# Shaping a nanobody interface against TusB

The target is the sulfurtransferase complex subunit TusB from Gammaproteobacteria.

Target sequence: MVLHHLYGQQQLADCLALVGANDTLLIMDAGLLEVAGDALSALPCAVMLLNDTEFYGTDHSGPPVIDTSGWLELVCQHPHSMSWT

Starting nanobody, numbered sequentially rather than by an antibody scheme: QVQLVESGGGLVQAGGSLRLSCAASGYTSSINDMGWFRQAPGKEREGVAAMFTIIGRTLYADSVKGRFTISRDKGKNTVYLQMDSLKPEDTATYYCAALVLRSSGLGEFHWGQGTQVTVSS

Backbone model:
């Protein structure tokens, strides 16, 4: 189980090709949702978005949003991590 | 072997300040994702502050926004948590954690042993 931190679009295609069904993809910046588009919905793994500082309204289309405590939970659940820029 | 060592905890009166330090030692190629977490007796661990250096972002728990500041000493692999306007509710064991990456991009998350912060009323 690998926790993938996606920071940028330079390695986006490599990241998406490598993720496995038991992995989690954490999108580190909301702008990457638009860049990745429909490719995220085809992934075999869970996809989540890191909340920066904004408090949202009630509805969000797209991946579940996590805060600092959510990041802690992911880190505790995944023995390994990768970073993609 | 990477080791994270917290320091700077102690007993302080409400309204006071403390500065926690987390020094990383041993083998490291890159530490870009790091955070401070805390656990009070009888409660679950919670995230307090995180720093994601690659994208230049910091995150804070709502309960500490405006009072706590995470920062980093660029040259020493040391991260700090400045805690101002402390409240009894901030009493907890504070842990530093960091994602330590190898050159391949594969890494492991490392935890310190924790430092106690006690805020008296």
């Amino acid at each position: 189980m690998v926790l993938h931190h996606l920071y940028g679009q330079q390695q986006l295609a490599d990241c998406l090709a490598l993720v496995g069904a038991n992995d989690t993809l954490l999108i580190m910046d909301a702008g990457l949702l638009e860049v990745a588009g429909d490719a995220l919905s085809a992934l075999p793994c869970a996809v989540m978005l890191l909340n920066d500082t904004e408090f949202y309204g009630t509805d969000h289309s797209g991946p579940p949003v996590i805060d600092t405590s959510g990041w802690l939970e992911l880190v505790c659940q995944h023995p390994h991590s990768m970073s993609w820029t | 072997q990477v080791q994270l060592v917290e320091s700077g905890g102690g007993l302080v009166q409400a309204g006071g300040s403390l500065r926690l330090s987390c020094a990383a030692s041993g083998y490291t190629s890159s530490i870009n994702d790091m955070g401070w977490f805390r656990q009070a007796p009888g409660k679950e661990r919670e995230g307090v502050a995180a720093m994601f250096t690659i994208i230049g972002r910091t995150l804070y728990a709502d309960s500490v926004k405006g009072r706590f500041t995470i920062s980093r000493d660029k040259g020493k692999n040391t991260v700090y948590l400045q805690m101002d306007s402390l409240k009894p509710e901030d009493t907890a064991t504070y842990y530093c954690a960091a994602l330590v990456l190898r050159s391949s991009g594969l890494g492991e998350f490392h935890w310190g042993q924790g430092t106690q912060v006690t805020v008296s009323s």

All structures and mutation effects described here are inferred from computational predictions, and none is measured.

## CDR3 and the target's C-terminal strand

The nanobody mutation E108I, in CDR3, seems to leave predicted affinity intact. The glutamate only grazes target P79 and H80, whereas isoleucine rests against H80, and binder G105 gains a backbone hydrogen bond with target S83. These additions bring no evident benefit, and the starting design remains the baseline.

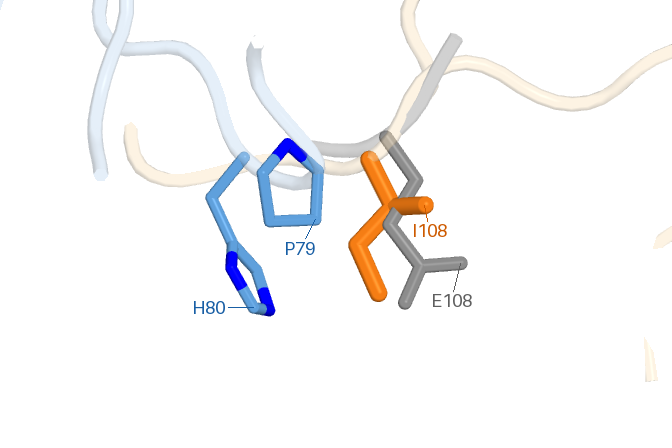
E108I beside target P79 and H80, with the old side chain in gray, the new one in orange and target residues in blue. In every panel, a dashed line is a polar contact in that particular model; a bond that most other predictions lack is treated as absent in the text.

The predicted effect of L106T, in the same loop, is neutral. Leucine lies against target H80 and M82, and the smaller, more polar threonine keeps only M82, which suggests that the H80 contact is dispensable. The baseline keeps L106.

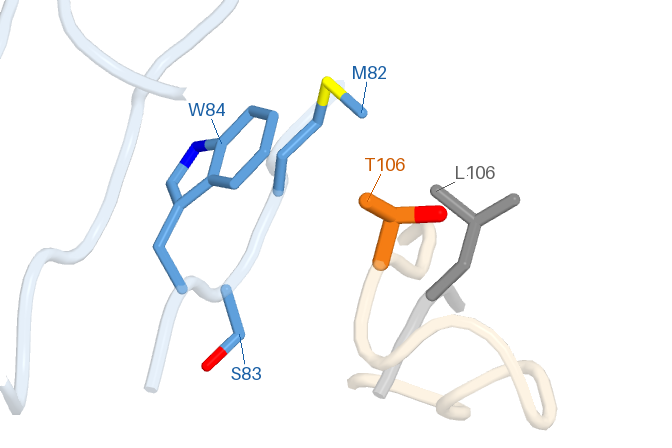
L106T with target M82, S83 and W84, the old binder superimposed on the new pose.

## CDR1, CDR2 and the surface around target W71

Given D33E in CDR1, the model expects greatly improved binding. Aspartate hydrogen-bonds to target Y7. Glutamate preserves that bond, adds one to S83 and packs against H5, Y7 and W71. The charge is unchanged, so the gain probably comes from the extra methylene, which extends the carboxylate's reach and offers more surface to the aromatic rings. This variant becomes the baseline.

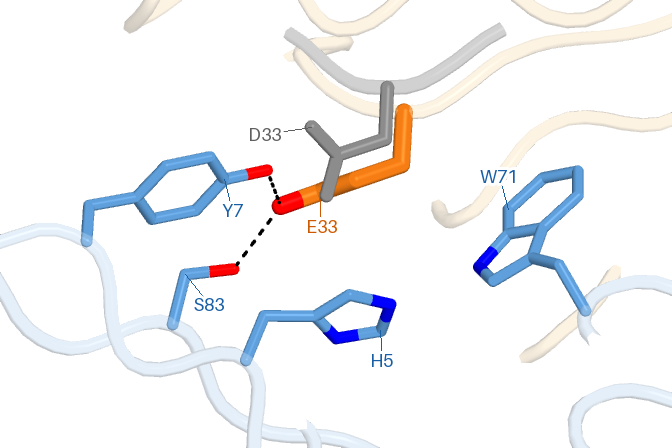
D33E among target H5, Y7, W71 and S83.

F52V, in CDR2, appears to diminish predicted affinity sharply. Phenylalanine covers a hydrophobic patch formed by target M28, L50 and W71, and with valine the model cannot place the nanobody reliably. A short, branched side chain presumably fails to span the patch. F52 stays.

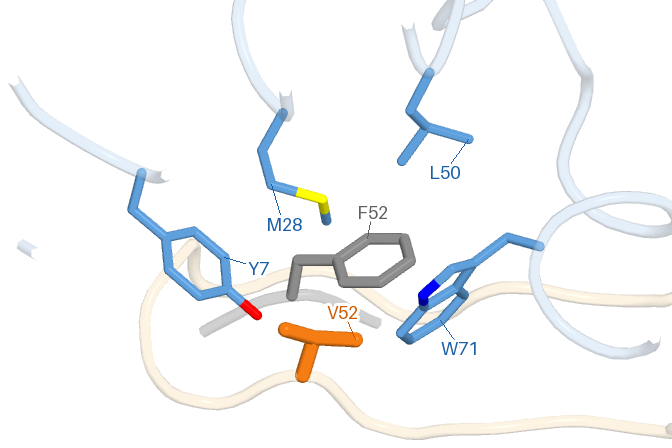
F52V with target Y7, M28, L50 and W71.

The computed effect of F52Y + L59G + L99F is strongly detrimental. In the baseline, F52 covers its patch, CDR2 residue L59 touches target L50, and CDR3 residue L99 touches target S81. The variant adds a hydroxyl, deletes a side chain and introduces a ring all at once. It yields no dependable complex from which to assign blame, and is set aside.

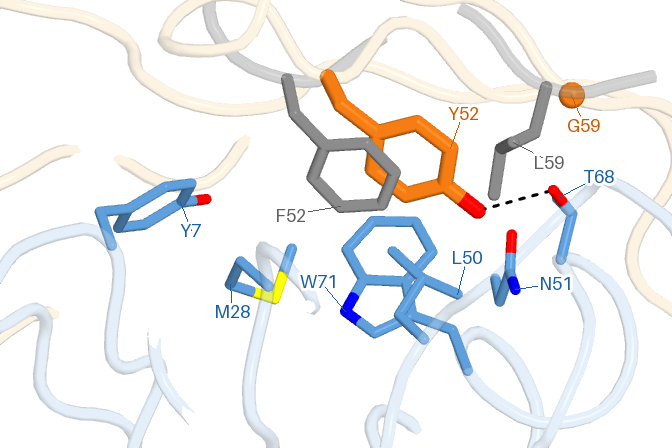
F52Y and L59G near target Y7, M28, L50, T68 and W71.

Given L59I alone, the model expects essentially unaltered binding. Isoleucine keeps target L50 and also reaches T68. Elsewhere, binder L106, F109 and W111 pick up target V2, H5 and C76, respectively, while binder E33 loses target W71 and binder R57 loses its salt bridge to target D52. These shifts may offset one another, and the baseline is unchanged.

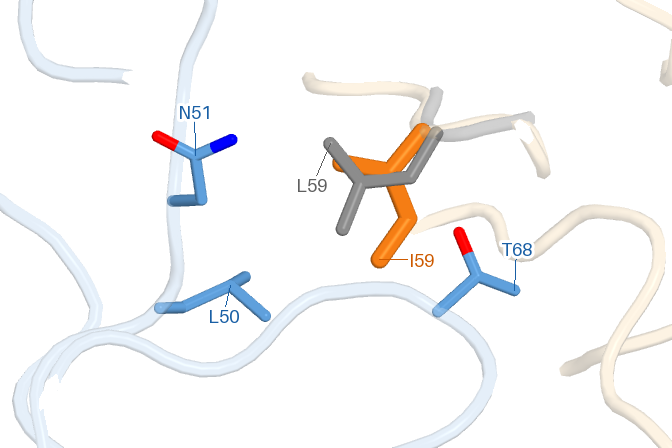
L59I beside target L50, N51 and T68.

## The surfaces near target V75 and M28

L99Y, in CDR3, seems to enhance predicted affinity. Where leucine meets only target S81, tyrosine lies against L3, H5, V75, H80 and S81 and hydrogen-bonds to the backbone of H78. Binder F109 also gains packing and a backbone hydrogen bond with target P79, although binder I55 loses target M28. The ring plausibly fills space that leucine leaves open, with its hydroxyl anchoring it. Y99 joins E33 in the baseline.

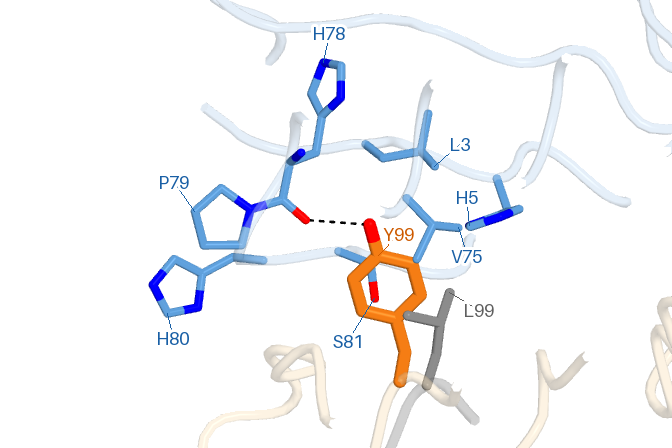
L99Y among target L3, H5, V75, H78, H80 and S81.

The modelled effect of F109Y, further along CDR3, is neutral. Tyrosine retains the packing with target V75 and P79 and the backbone bond to P79, and adds a contact with C76. The hydroxyl appears to be accommodated without contributing much, and it is not carried forward.

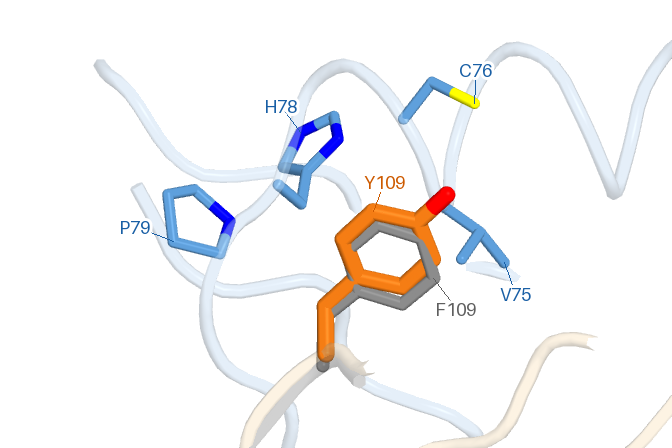
F109Y beside target V75, C76, H78 and P79.

With I55M in CDR2, binding is expected to stay about the same. The longer, flexible methionine keeps target Y7 and recovers M28, while binder R45 gains target C76. Extra contact with M28 from this position evidently counts for little, so the baseline retains I55.

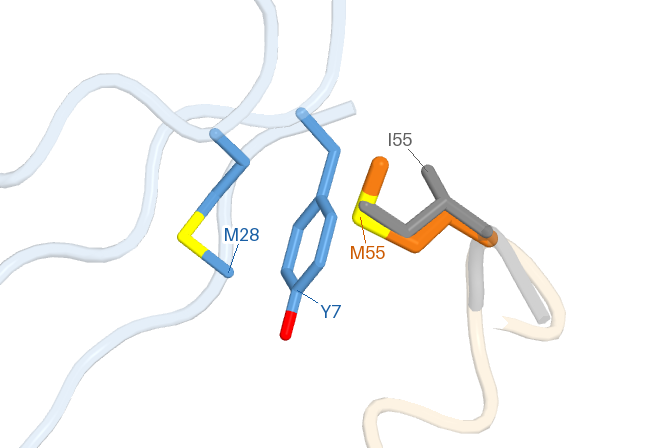
I55M with target Y7 and M28.

## Across the CDR loops

E33Y + Y99L + F109I seems to reduce predicted affinity severely, leaving no trustworthy binding arrangement. The variant removes the carboxylate that bonds to target Y7 and S83, the tyrosine that reaches H78, and the ring beside V75. Leucine is already the less favored residue at binder position 99, but its share of this loss cannot be separated. The baseline stands.

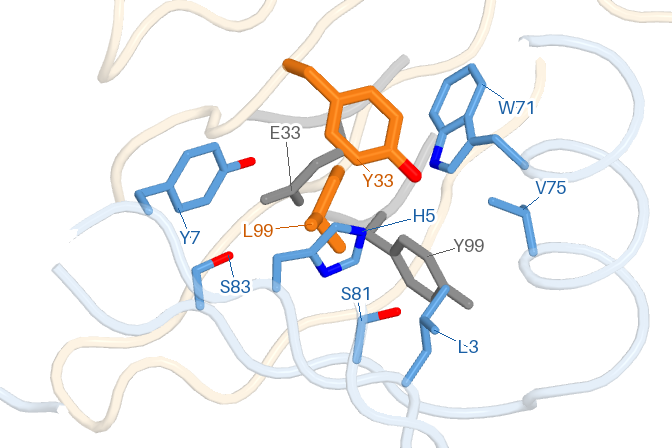
Y99L and E33Y near target H5, Y7, W71, V75, S81 and S83.

The predicted effect of E33Y + A50P + G107R is also strongly unfavorable, and the model settles on no reliable complex. In the baseline, CDR2 residue A50 touches target W71, and CDR3 residue G107 pairs its backbone with target S81. Proline could distort the local backbone, arginine could crowd that pairing, or losing E33 could suffice. None of these mutations is kept.

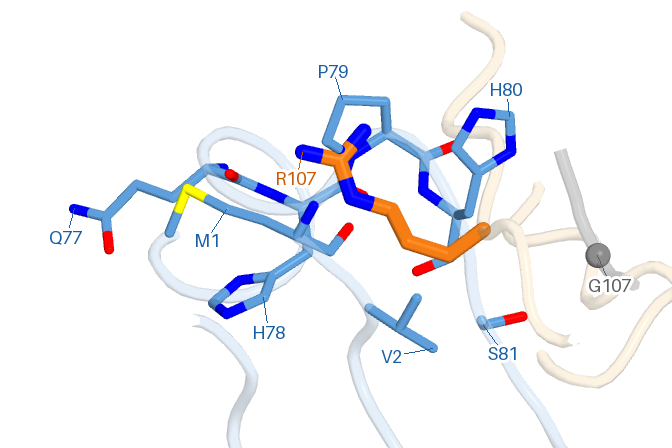
G107R near target V2, P79, H80 and S81, with the variant superimposed on the earlier design's pose.

Given R57K + Y99W + L106R, the model expects much weaker binding. CDR2 residue R57 hydrogen-bonds to the backbones of target M28 and N51 and forms a salt bridge with D52, whereas lysine hardly reaches them. W99 still packs broadly but lacks the bond to target H78, and R106 merely skims H80 and M82, where leucine sits closely. Backbone bonds from binder F109 to target P79 and from binder G47 to target S69 also vanish. The losses are too dispersed to attribute to one mutation, and the variant is dropped.

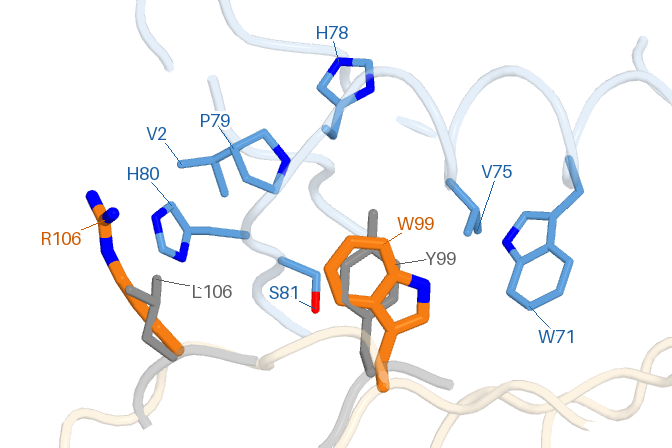
Y99W and L106R with target V2, W71, V75 and H78 through S81.

E33H + F52V + F109Y appears to lower predicted affinity steeply, with no credible placement on the target. Separately, F109Y is neutral and F52V very damaging, so the valine may be enough to explain the result. The cost of histidine in place of the carboxylate is not isolated. The baseline is retained.

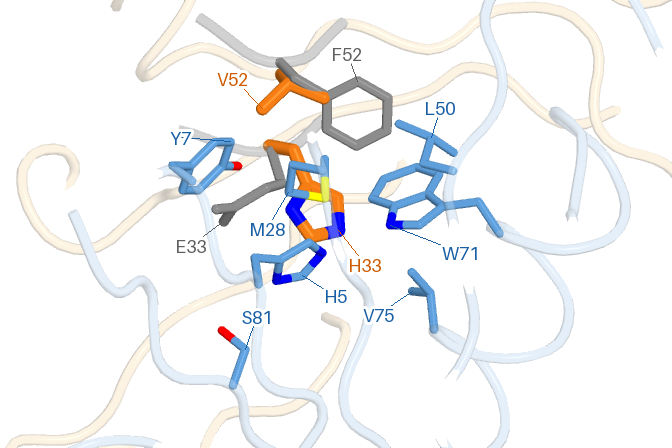
E33H and F52V near target H5, Y7, M28, L50 and W71, with the variant overlaid on the earlier design's pose.

## CDR2 packing and the CDR3 backbone

The computed effect of F52I is strongly detrimental. Isoleucine is hydrophobic and larger than valine, yet it too leaves the complex uncertain. Target M28, L50 and W71 therefore seem to call for the reach and flat face of a ring as well as hydrophobicity. F52 is kept.

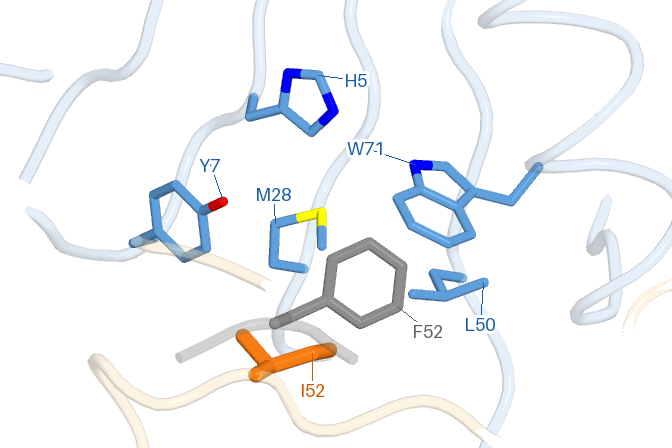
F52I with target H5, Y7, M28, L50 and W71.

Given I54M in CDR2, the model expects diminished binding. Both residues lie against target Y7 and T85, so the contacts do not explain the difference, although ordering a flexible methionine may carry a cost. I54 remains in the baseline.

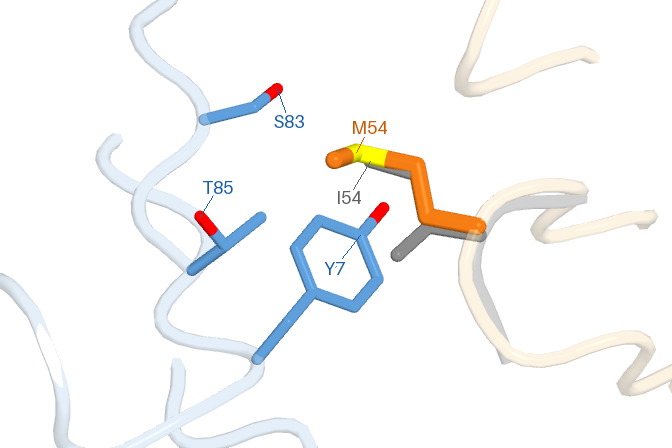
I54M beside target Y7, S83 and T85.

R57V + G105P + F109A seems to strengthen predicted binding. V57 gives up arginine's hydrogen bonds and salt bridge but still touches target D52. In CDR3, P105 only brushes the target, much as glycine does, and A109 loses target V75 while preserving the packing and backbone bond with P79. Meanwhile, framework residue R45 gains a salt bridge with target E73, and target T68 gains a hydrogen bond with the backbone of binder G47 and packing from binder L59. Smaller side chains may let the framework settle against the target helix, and proline may stiffen CDR3, but no single mutation can be credited. All three enter the baseline.

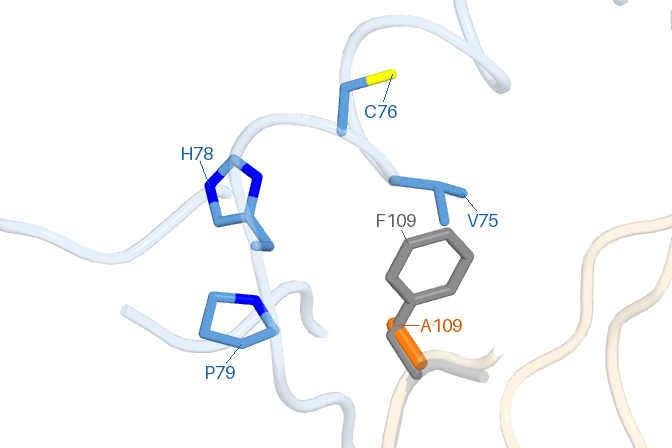
F109A beside target V75, C76, H78 and P79.

## Around target Y7 and W71

The predicted effect of N32T, in CDR1, is detrimental. Asparagine and threonine both make only glancing contact with target Y7 and S83, so the interface offers no direct explanation. Threonine's branching might disturb the loop that positions neighboring E33. The baseline keeps N32.

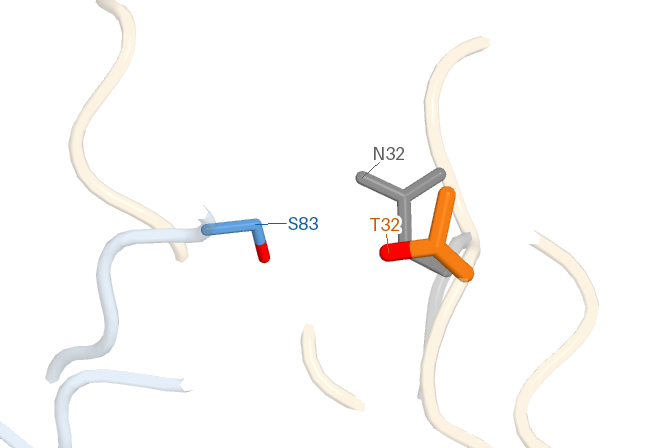
N32T near target S83.

Given E33M, the model expects far weaker binding and finds no convincing arrangement of the partners. Methionine has roughly glutamate's reach but cannot reproduce its hydrogen bonds to target Y7 and S83. Taken with D33E, this suggests that the site needs both length and a polar tip. E33 is retained.

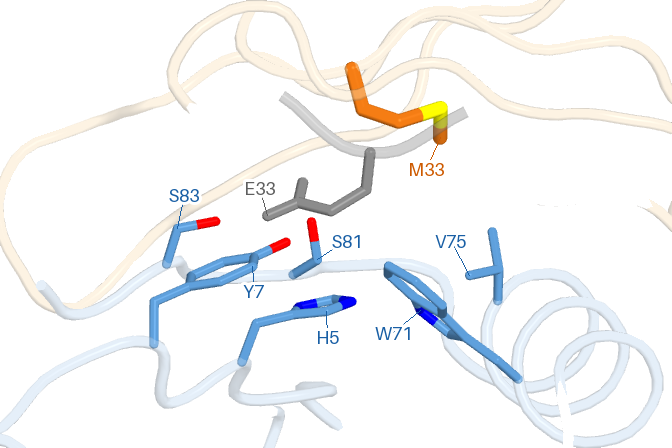
E33M among target H5, Y7, W71 and S83.

F52L seems to diminish predicted affinity. Leucine holds target M28 but loses L50 and W71, and the bond from binder G47 to target T68 disappears. The penalty is milder than with valine or isoleucine, though on a different baseline, and again suggests that aliphatic side chains cover this patch poorly. The mutation is not adopted.

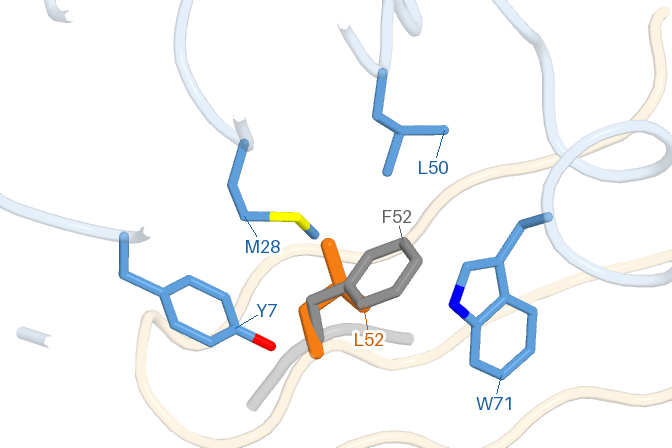
F52L with target Y7, M28, L50 and W71.

## The interface as a whole

The best design carries D33E + R57V + L99Y + G105P + F109A. Its complex is modelled with confidence, and it is predicted to bind far better than the starting nanobody.

Final sequence: QVQLVESGGGLVQAGGSLRLSCAASGYTSSINEMGWFRQAPGKEREGVAAMFTIIGVTLYADSVKGRFTISRDKGKNTVYLQMDSLKPEDTATYYCAAYVLRSSPLGEAHWGQGTQVTVSS

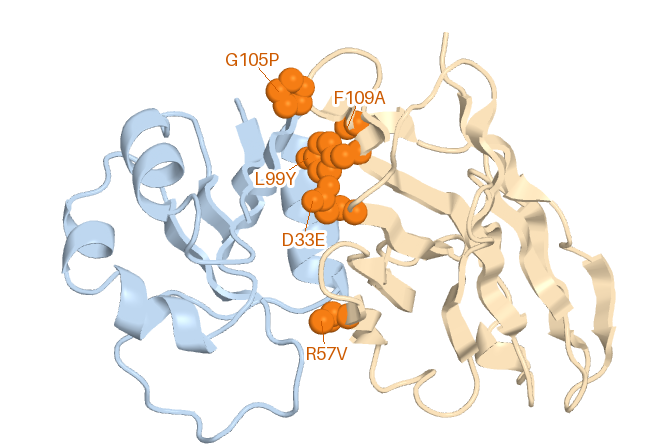
The final complex, with the target in pale blue, the binder in pale orange and side chains that differ from the start as orange spheres.

Against TusB, the predictions favor a binder built around positions 33, 52 and 99. Glutamate at 33 reaches target Y7 and S83 with hydrogen bonds, phenylalanine at 52 covers target M28, L50 and W71, and tyrosine at 99 packs between the target's helix and strands while bonding to the H78 backbone. Around these, binder G107 and A109 pair their backbones with target S81 and P79, and the framework engages the helix from T68 to C76.

The predictions also prefer binder N32 to threonine and I54 to methionine, and they favor V57, P105 and A109 as a set. Binder positions 55, 59, 106 and 108 tolerate the single substitutions tried, but added contacts there bring no expected gain. The changes to avoid are shortening the side chain at 33 or removing its carboxylate, replacing the ring at 52 with an aliphatic group, and returning position 99 to leucine.